The target was an IS116/IS110/IS902 family transposase from Pseudomonadota.

Target sequence: MDELIRETKKKISQHIDDNPDLKRDSELLKSIPGVGEMLSSSLLAFAGNLRRFTSSKALVAYAGLNPQRCESGMFKGKSRLSKVGHGELRSALYMPAVVASQYNVVVKDLTERLKLRGKSGKERVCAAMRKLLQLAYGVVKSGKTFNAEIPLAG

Starting binder sequence: SLDGLFKDLFKAMKNYVKVYFDPKKRARAFRQVRRAFARVVLNAGDQFDAALEMLIKETRRFVNAIKRKKANPDFEFTENDQ

Computed backbone of the complex, before any changes:
Amino acid sequence: MDELIRETKKKISQHIDDNPDLKRDSELLKSIPGVGEMLSSSLLAFAGNLRRFTSSKALVAYAGLNPQRCESGMFKGKSRLSKVGHGELRSALYMPAVVASQYNVVVKDLTERLKLRGKSGKERVCAAMRKLLQLAYGVVKSGKTFNAEIPLAG
Amino acid sequence: SLDGLFKDLFKAMKNYVKVYFDPKKRARAFRQVRRAFARVVLNAGDQFDAALEMLIKETRRFVNAIKRKKANPDFEFTENDQ
């Protein structure tokens, strides 16, 4: 199972380099402070064309990051096969979320507001992860690089 | 424990830098970095704000170590690097 996952991820990354539309989406994603090569590649590998989601909330739910699931420590859909996309994508979001909470003004403002409201560290990191997915959806949907000017929902 | 989780994170980061030029080993090593990082986040509990500050510092050191490794293949990432 791990070998199949690794080989699939590698082939998708190579396909991204060979496809101009996917390369553009990768560059749009990397314009978000806190999103680098590894997260952008993981988003495209495991979530595919982000435009297929009807909303940023749908993408967040696909990753298993809705507040009830992430903050409670429970993750629905835990089978060996279902963990391929959701688990790998969630694992890829922790480091960018912590980085973005420091260096991305949109994510930092969110996590600082939540801290003032007494939210736990786990709740704040989960919110940062959700916000990164929302920003990712926004840049791909709009075709425009990250702009700290409002308004992504949320 | 939180100290042990940070030691595990540093060991994973050190290994990633060590194997940086081997694509297969690098990919496996980065998966371990991601998992060690997540374990710190999920297990920091009441120490979360201190853990967050340390995670940011360690990530910055890690990024700088990768840059140095790319410029000098003999570079070794150690606990004393900034």

Every structure and outcome here was predicted by computer, and none has been tested at the bench.

## Round 1: K11E

We begin with K11E, in the binder's first helix, which was predicted to be harmless. Neither the lysine nor the glutamate made lasting contact with the target, which probably explains why a full reversal of charge passed unnoticed. The starting design remained the baseline, the best design so far.

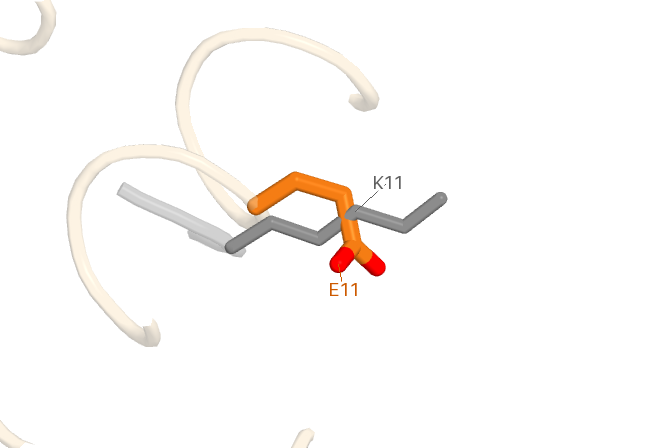
K11E is shown with the old side chain in gray and the new one in orange; target residues are blue in these close-ups, though none is near enough to appear here. Here and below, any dashes link polar atoms that lie close in one sampled model; the text follows the consensus of the predictions, so the two can differ.

## Round 2: F48P

F48P, in the third helix, came out far behind in the prediction. The phenylalanine had rested against the target's G121, R124 and V125, and with proline the binder could no longer be placed reliably. Glycine has no side chain, so it leaves room for a flat ring to lie close to a helix. Proline probably gave up that fit, and it may also have strained the binder's own helix.

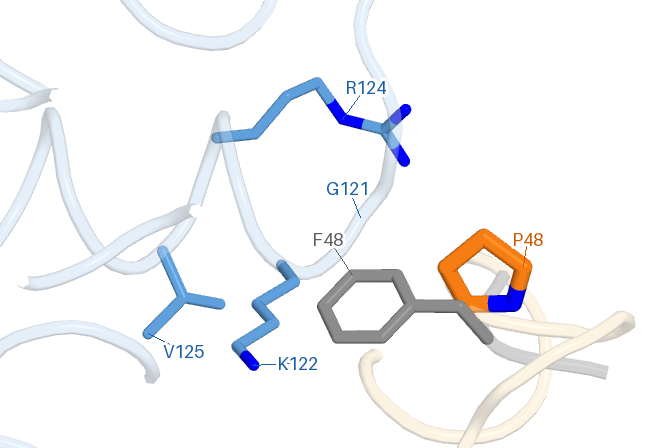
F48P is overlaid on the baseline's pose, beside target residues G121, K122, R124 and V125.

## Round 3: F48T

For F48T, the predicted effect was strongly negative. Again the binder had no dependable position on the target. Threonine keeps the backbone hydrogen bond that proline removes, so proline's peculiarities were unlikely to be the whole story. A short, partly polar side chain presumably could not cover G121, R124 and V125 as the ring had.

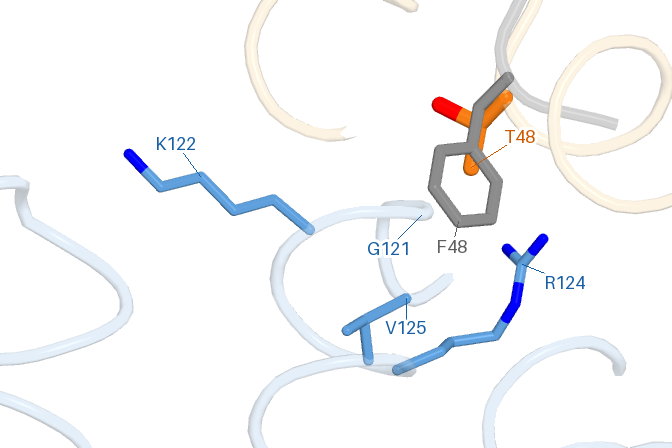
F48T is superimposed on the baseline's pose, with the target's G121, K122, R124 and V125.

## Round 4: V33I

The swap V33I, in the second helix, was predicted to be harmful. Valine had only grazed the target's M95, and the larger isoleucine did no more. Meanwhile, the binder's neighboring R34 lost its salt bridge to the target's E88. The extra bulk may have disturbed that pairing while adding no useful contact.

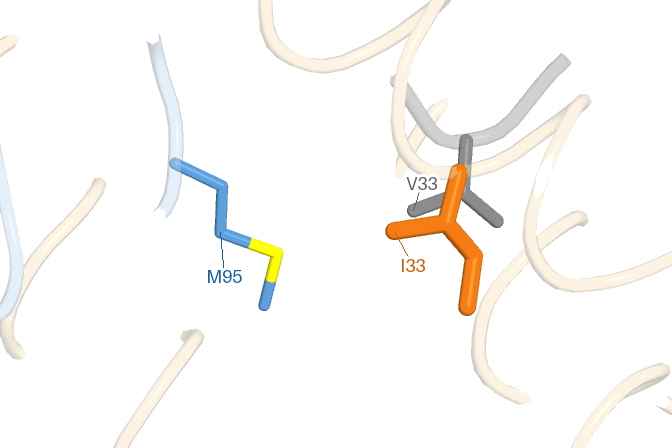
V33I is seen next to the target's M95.

## Round 5: F48N

With F48N, the design fell far behind in the prediction. Asparagine has a flat end, but it is small and polar, and no trustworthy arrangement of the complex emerged. Taken with proline and threonine, this suggested that the patch around the target's G121, R124 and V125 needed a large hydrophobic partner.

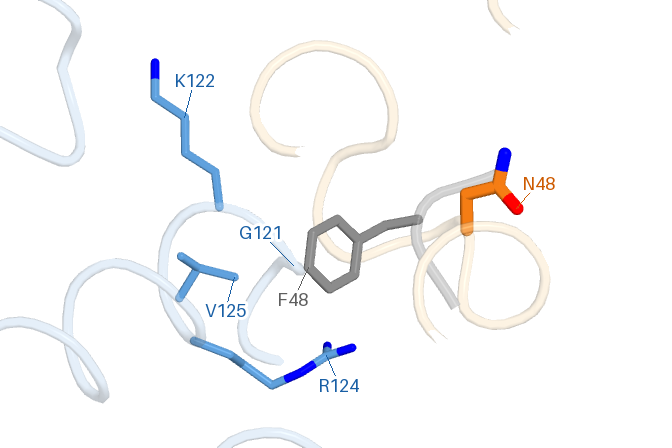
F48N is placed on the baseline's pose, near the target's G121, K122, R124 and V125.

## Round 6: R31S

R31S, in the second helix, had an essentially neutral predicted effect. The arginine only brushed the target's E88 in this design, as did the serine. With R34 supplying the baseline's salt bridge to that glutamate, the charge at position 31 seemed dispensable at this stage. The baseline kept its arginine.

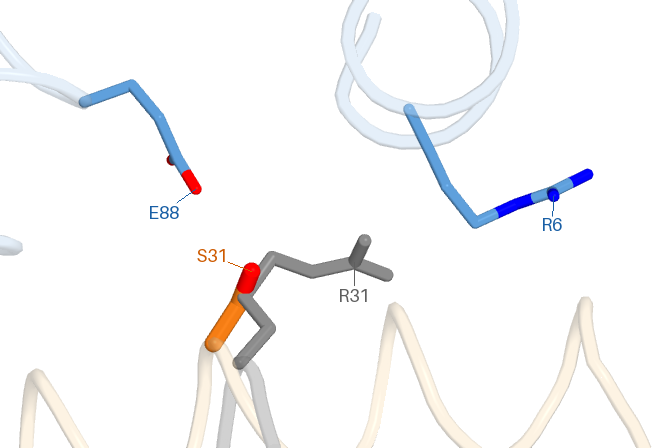
R31S appears with target residues R6 and E88.

## Round 7: F37N

The prediction put F37N far behind the baseline. This phenylalanine, in the second helix, had nestled against the target's Y94, M95 and V98, an aromatic and greasy surface well suited to a ring. With asparagine, the binder's placement became uncertain. A small amide would probably cover little of that surface, and would be costly to bury without hydrogen-bonding partners.

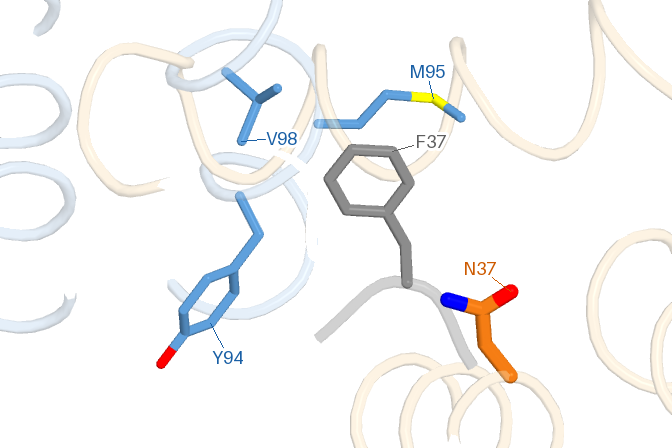
F37N is laid over the baseline's pose, alongside the target's Y94, M95 and V98.

## Round 8: L52M

L52M, in the third helix, was predicted to be harmless. Leucine had leaned on the target's V98; the longer, more flexible methionine kept that contact and reached V125 too. The binder's I56 also picked up the target's Y103. More contact did not make a better design, however, and the swap was not carried forward.

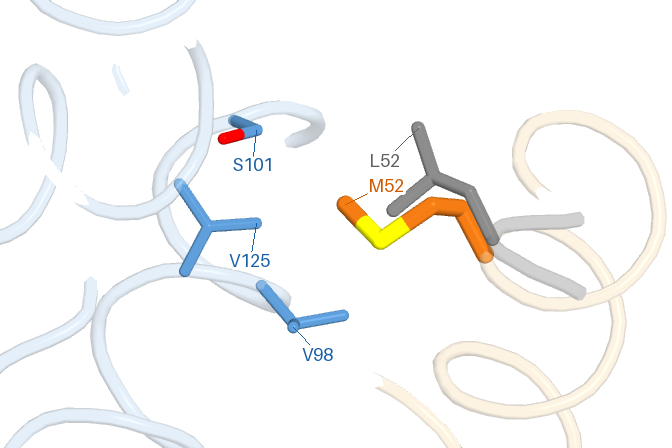
L52M is drawn with the target's V98, S101 and V125.

## Round 9: D49T

D49T was predicted to be very harmful. The aspartate, next to F48 in the third helix, had formed salt bridges with the target's K115 and R124. With threonine, the model could not settle on a convincing complex. The likely reason was the lost negative charge, since a neutral hydroxyl is a poor substitute opposite lysine and arginine.

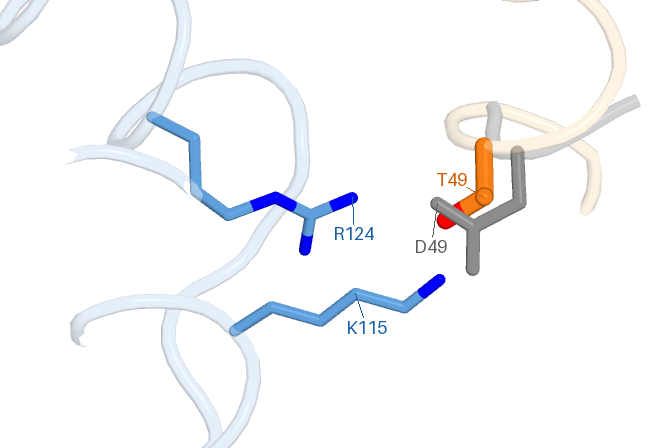
D49T is overlaid on the baseline's pose, with target residues K115 and R124.

## Round 10: L52Q

L52Q came out ahead in the prediction. Where leucine had pressed against the target's V98, glutamine made only light contact with V98 and S101. An amide may be comfortable near a serine and the surrounding water, but no new hydrogen bond appeared, and the contacts alone did not explain the gain. The L52Q design became the baseline.

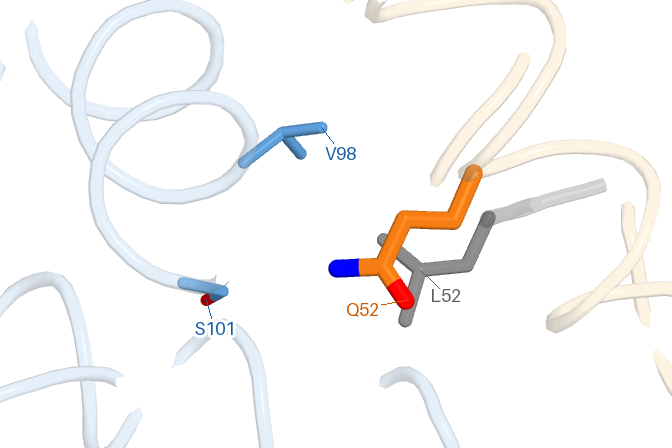
L52Q is shown beside the target's V98 and S101.

## Round 11: I56E

The predicted effect of I56E, one turn farther along the third helix, was strongly negative. Isoleucine had lain against the target's V98 and Q102. Glutamate stayed against Q102 and even formed a hydrogen bond with it, but lost V98. That bond apparently could not repay the loss of hydrophobic contact and the cost of bringing a charge near a greasy surface.

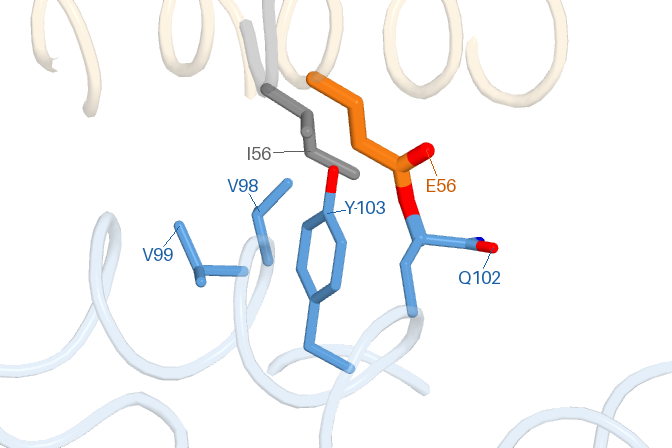
I56E is seen among the target's V98, V99, Q102 and Y103.

## Round 12: I66V

I66V, later in the third helix, finished about level with the baseline in the prediction. Isoleucine had just skimmed the target's M38, and the shorter valine had no consistent contact at all. So marginal a touch seemed to contribute little. The baseline stayed as it was.

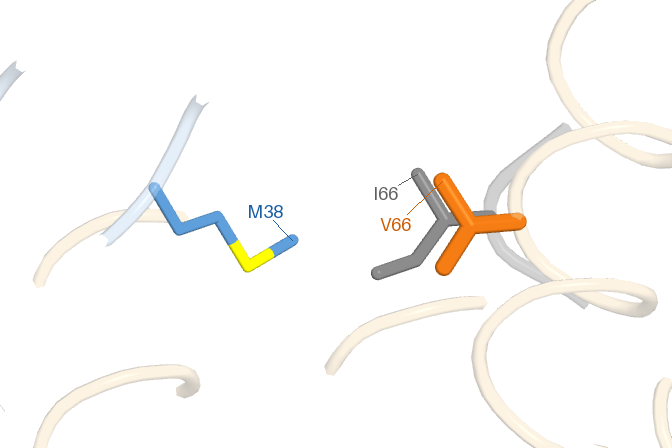
I66V is pictured with the target's M38.

## Round 13: F30Y

F30Y, in the second helix, was predicted to be helpful. Both rings sat against the target's M38, a natural pairing because methionine's polarizable sulfur suits aromatic faces. The added hydroxyl may have suited a partly exposed site, though it made no identified hydrogen bond and the cause of the gain remained unclear. The swap was kept, making L52Q/F30Y the baseline.

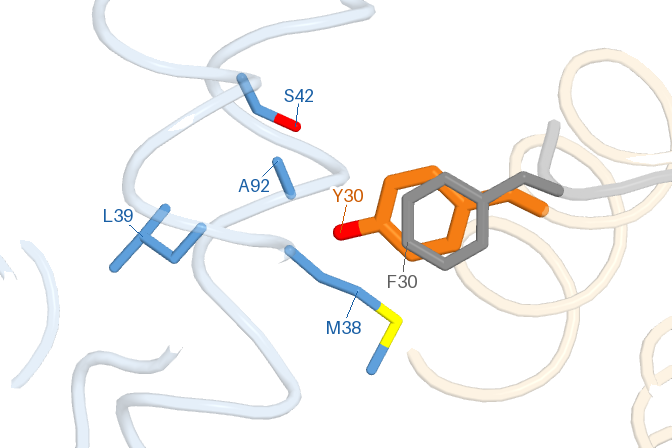
F30Y is shown with target residues M38, L39, S42 and A92.

## Round 14: D49T

D49T, now made on the updated baseline, again came out far behind in the prediction. The aspartate had still been paired with the target's K115 and R124, and replacing it once more left the binder without a reliable placement. The gains at positions 30 and 52 evidently could not make up for its removal.

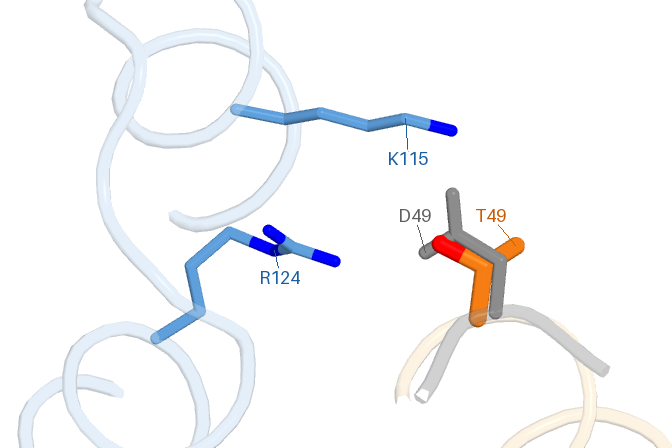
D49T is superimposed on the updated baseline's pose, near the target's K115 and R124.

## Round 15: F37Q

For F37Q, the predicted effect was heavily negative. Of the ring's partners on the target, Y94, M95 and V98, glutamine retained only M95, and the binder shifted. The binder's Q52 and L55 gained contact with V98 and M95, respectively. But its R34 lost both its hydrogen bond and its close fit to the target's S91, and its T59 left V99. The ring thus seemed to help position both contacting helices.

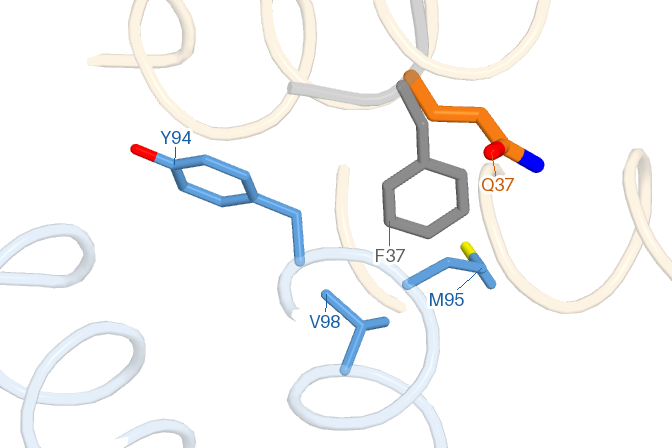
F37Q appears beside the target's Y94, M95 and V98.

## Round 16: R31D

The swap R31D was predicted to be harmful. In this baseline, unlike the starting design, R31 lay against the target's E88 and formed a salt bridge with it. Aspartate put a negative charge near that glutamate instead, and the binder's R34 lost its hydrogen bond to S91. Since serine had been tolerated earlier, repulsion may have been the main problem, although the two swaps were made on different baselines.

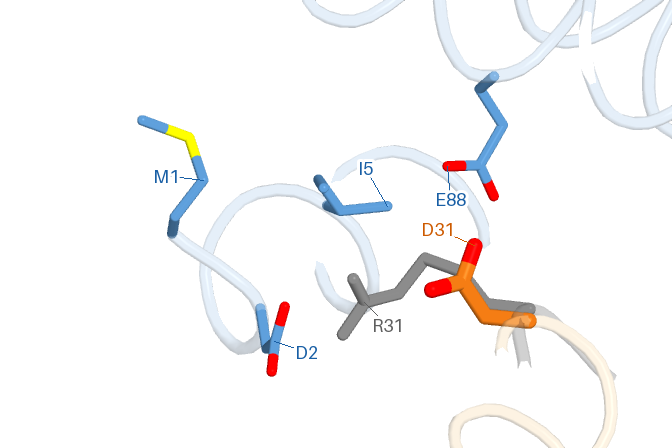
R31D is drawn with the target's M1, D2, I5 and E88.

## Round 17: L55I

L55I, in the third helix, landed behind the baseline in the prediction. Both side chains touched the target's V98, yet with isoleucine the binder's F37 lost contact with Y94 and V98. Isoleucine is the same size as leucine but branches closer to the backbone. That change of shape may have nudged the ring out of its seat.

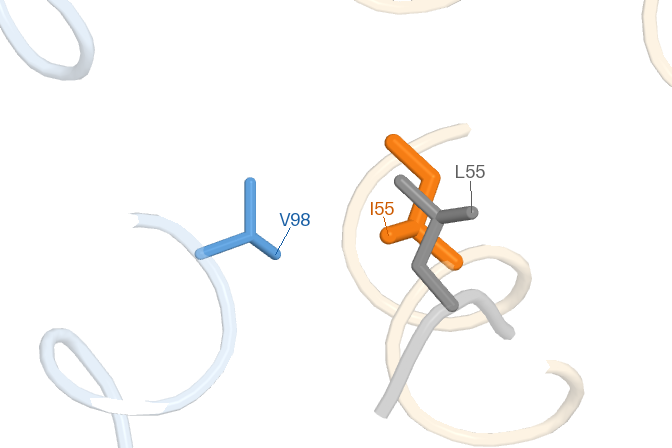
L55I is shown next to the target's V98.

## Round 18: F37S

F37S had a negative predicted effect. Serine kept contact with the target's M95 but not Y94 or V98. The binder's R35 gained a salt bridge to E88, while its F48 lost R124 and its I56 lost Y103. The setback was smaller than with asparagine or glutamine, for reasons the contacts did not reveal. Still, every polar replacement tried had trailed the hydrophobic ring.

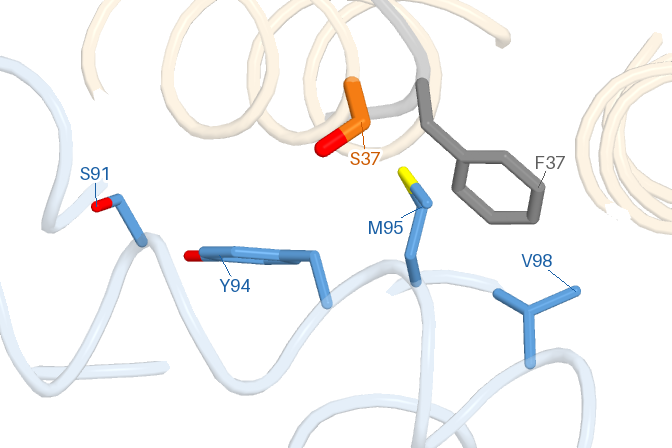
F37S is seen with target residues S91, Y94, M95 and V98.

## The final design

The best design overall was L52Q/F30Y. It came out far ahead of the starting binder in the prediction, and its interface was modelled with confidence.

Final binder sequence: SLDGLFKDLFKAMKNYVKVYFDPKKRARAYRQVRRAFARVVLNAGDQFDAAQEMLIKETRRFVNAIKRKKANPDFEFTENDQ

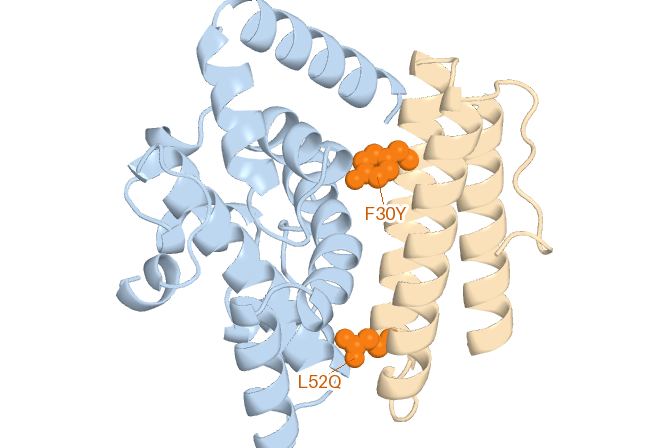
The whole final complex has the target in pale blue, the binder in pale orange and the side chains changed by L52Q/F30Y as orange spheres.

## What this target wants

The predictions favored large hydrophobic side chains at the heart of the binder's second and third helices: F37 against the target's Y94, M95 and V98, and F48 against G121, R124 and V125. Around them, leucine was preferred to isoleucine at 55, and isoleucine to glutamate at 56. The binder's A38, V41, L42, T59 and F62 extended this largely nonpolar contact, and its R60 hydrogen-bonded to the target's Y103, but those positions were never varied.

The favored charges complemented the target's own. The binder's acidic D49 faced K115 and R124, while its R31 and R34 faced E88. The gains came from added polarity: tyrosine at 30, which kept a ring against the target's M38, and glutamine at 52, which made only light contact. Positions 11 and 66 tolerated the swaps tried.

The predictions argued against small or polar residues at 37 and 48, proline at 48, loss of the acid at 49, a negative charge at 31 or 56, and isoleucine at 33 or 55. Above all, they favored keeping the aromatic anchors and the salt bridges in place, since new contacts elsewhere never made up for disturbing them.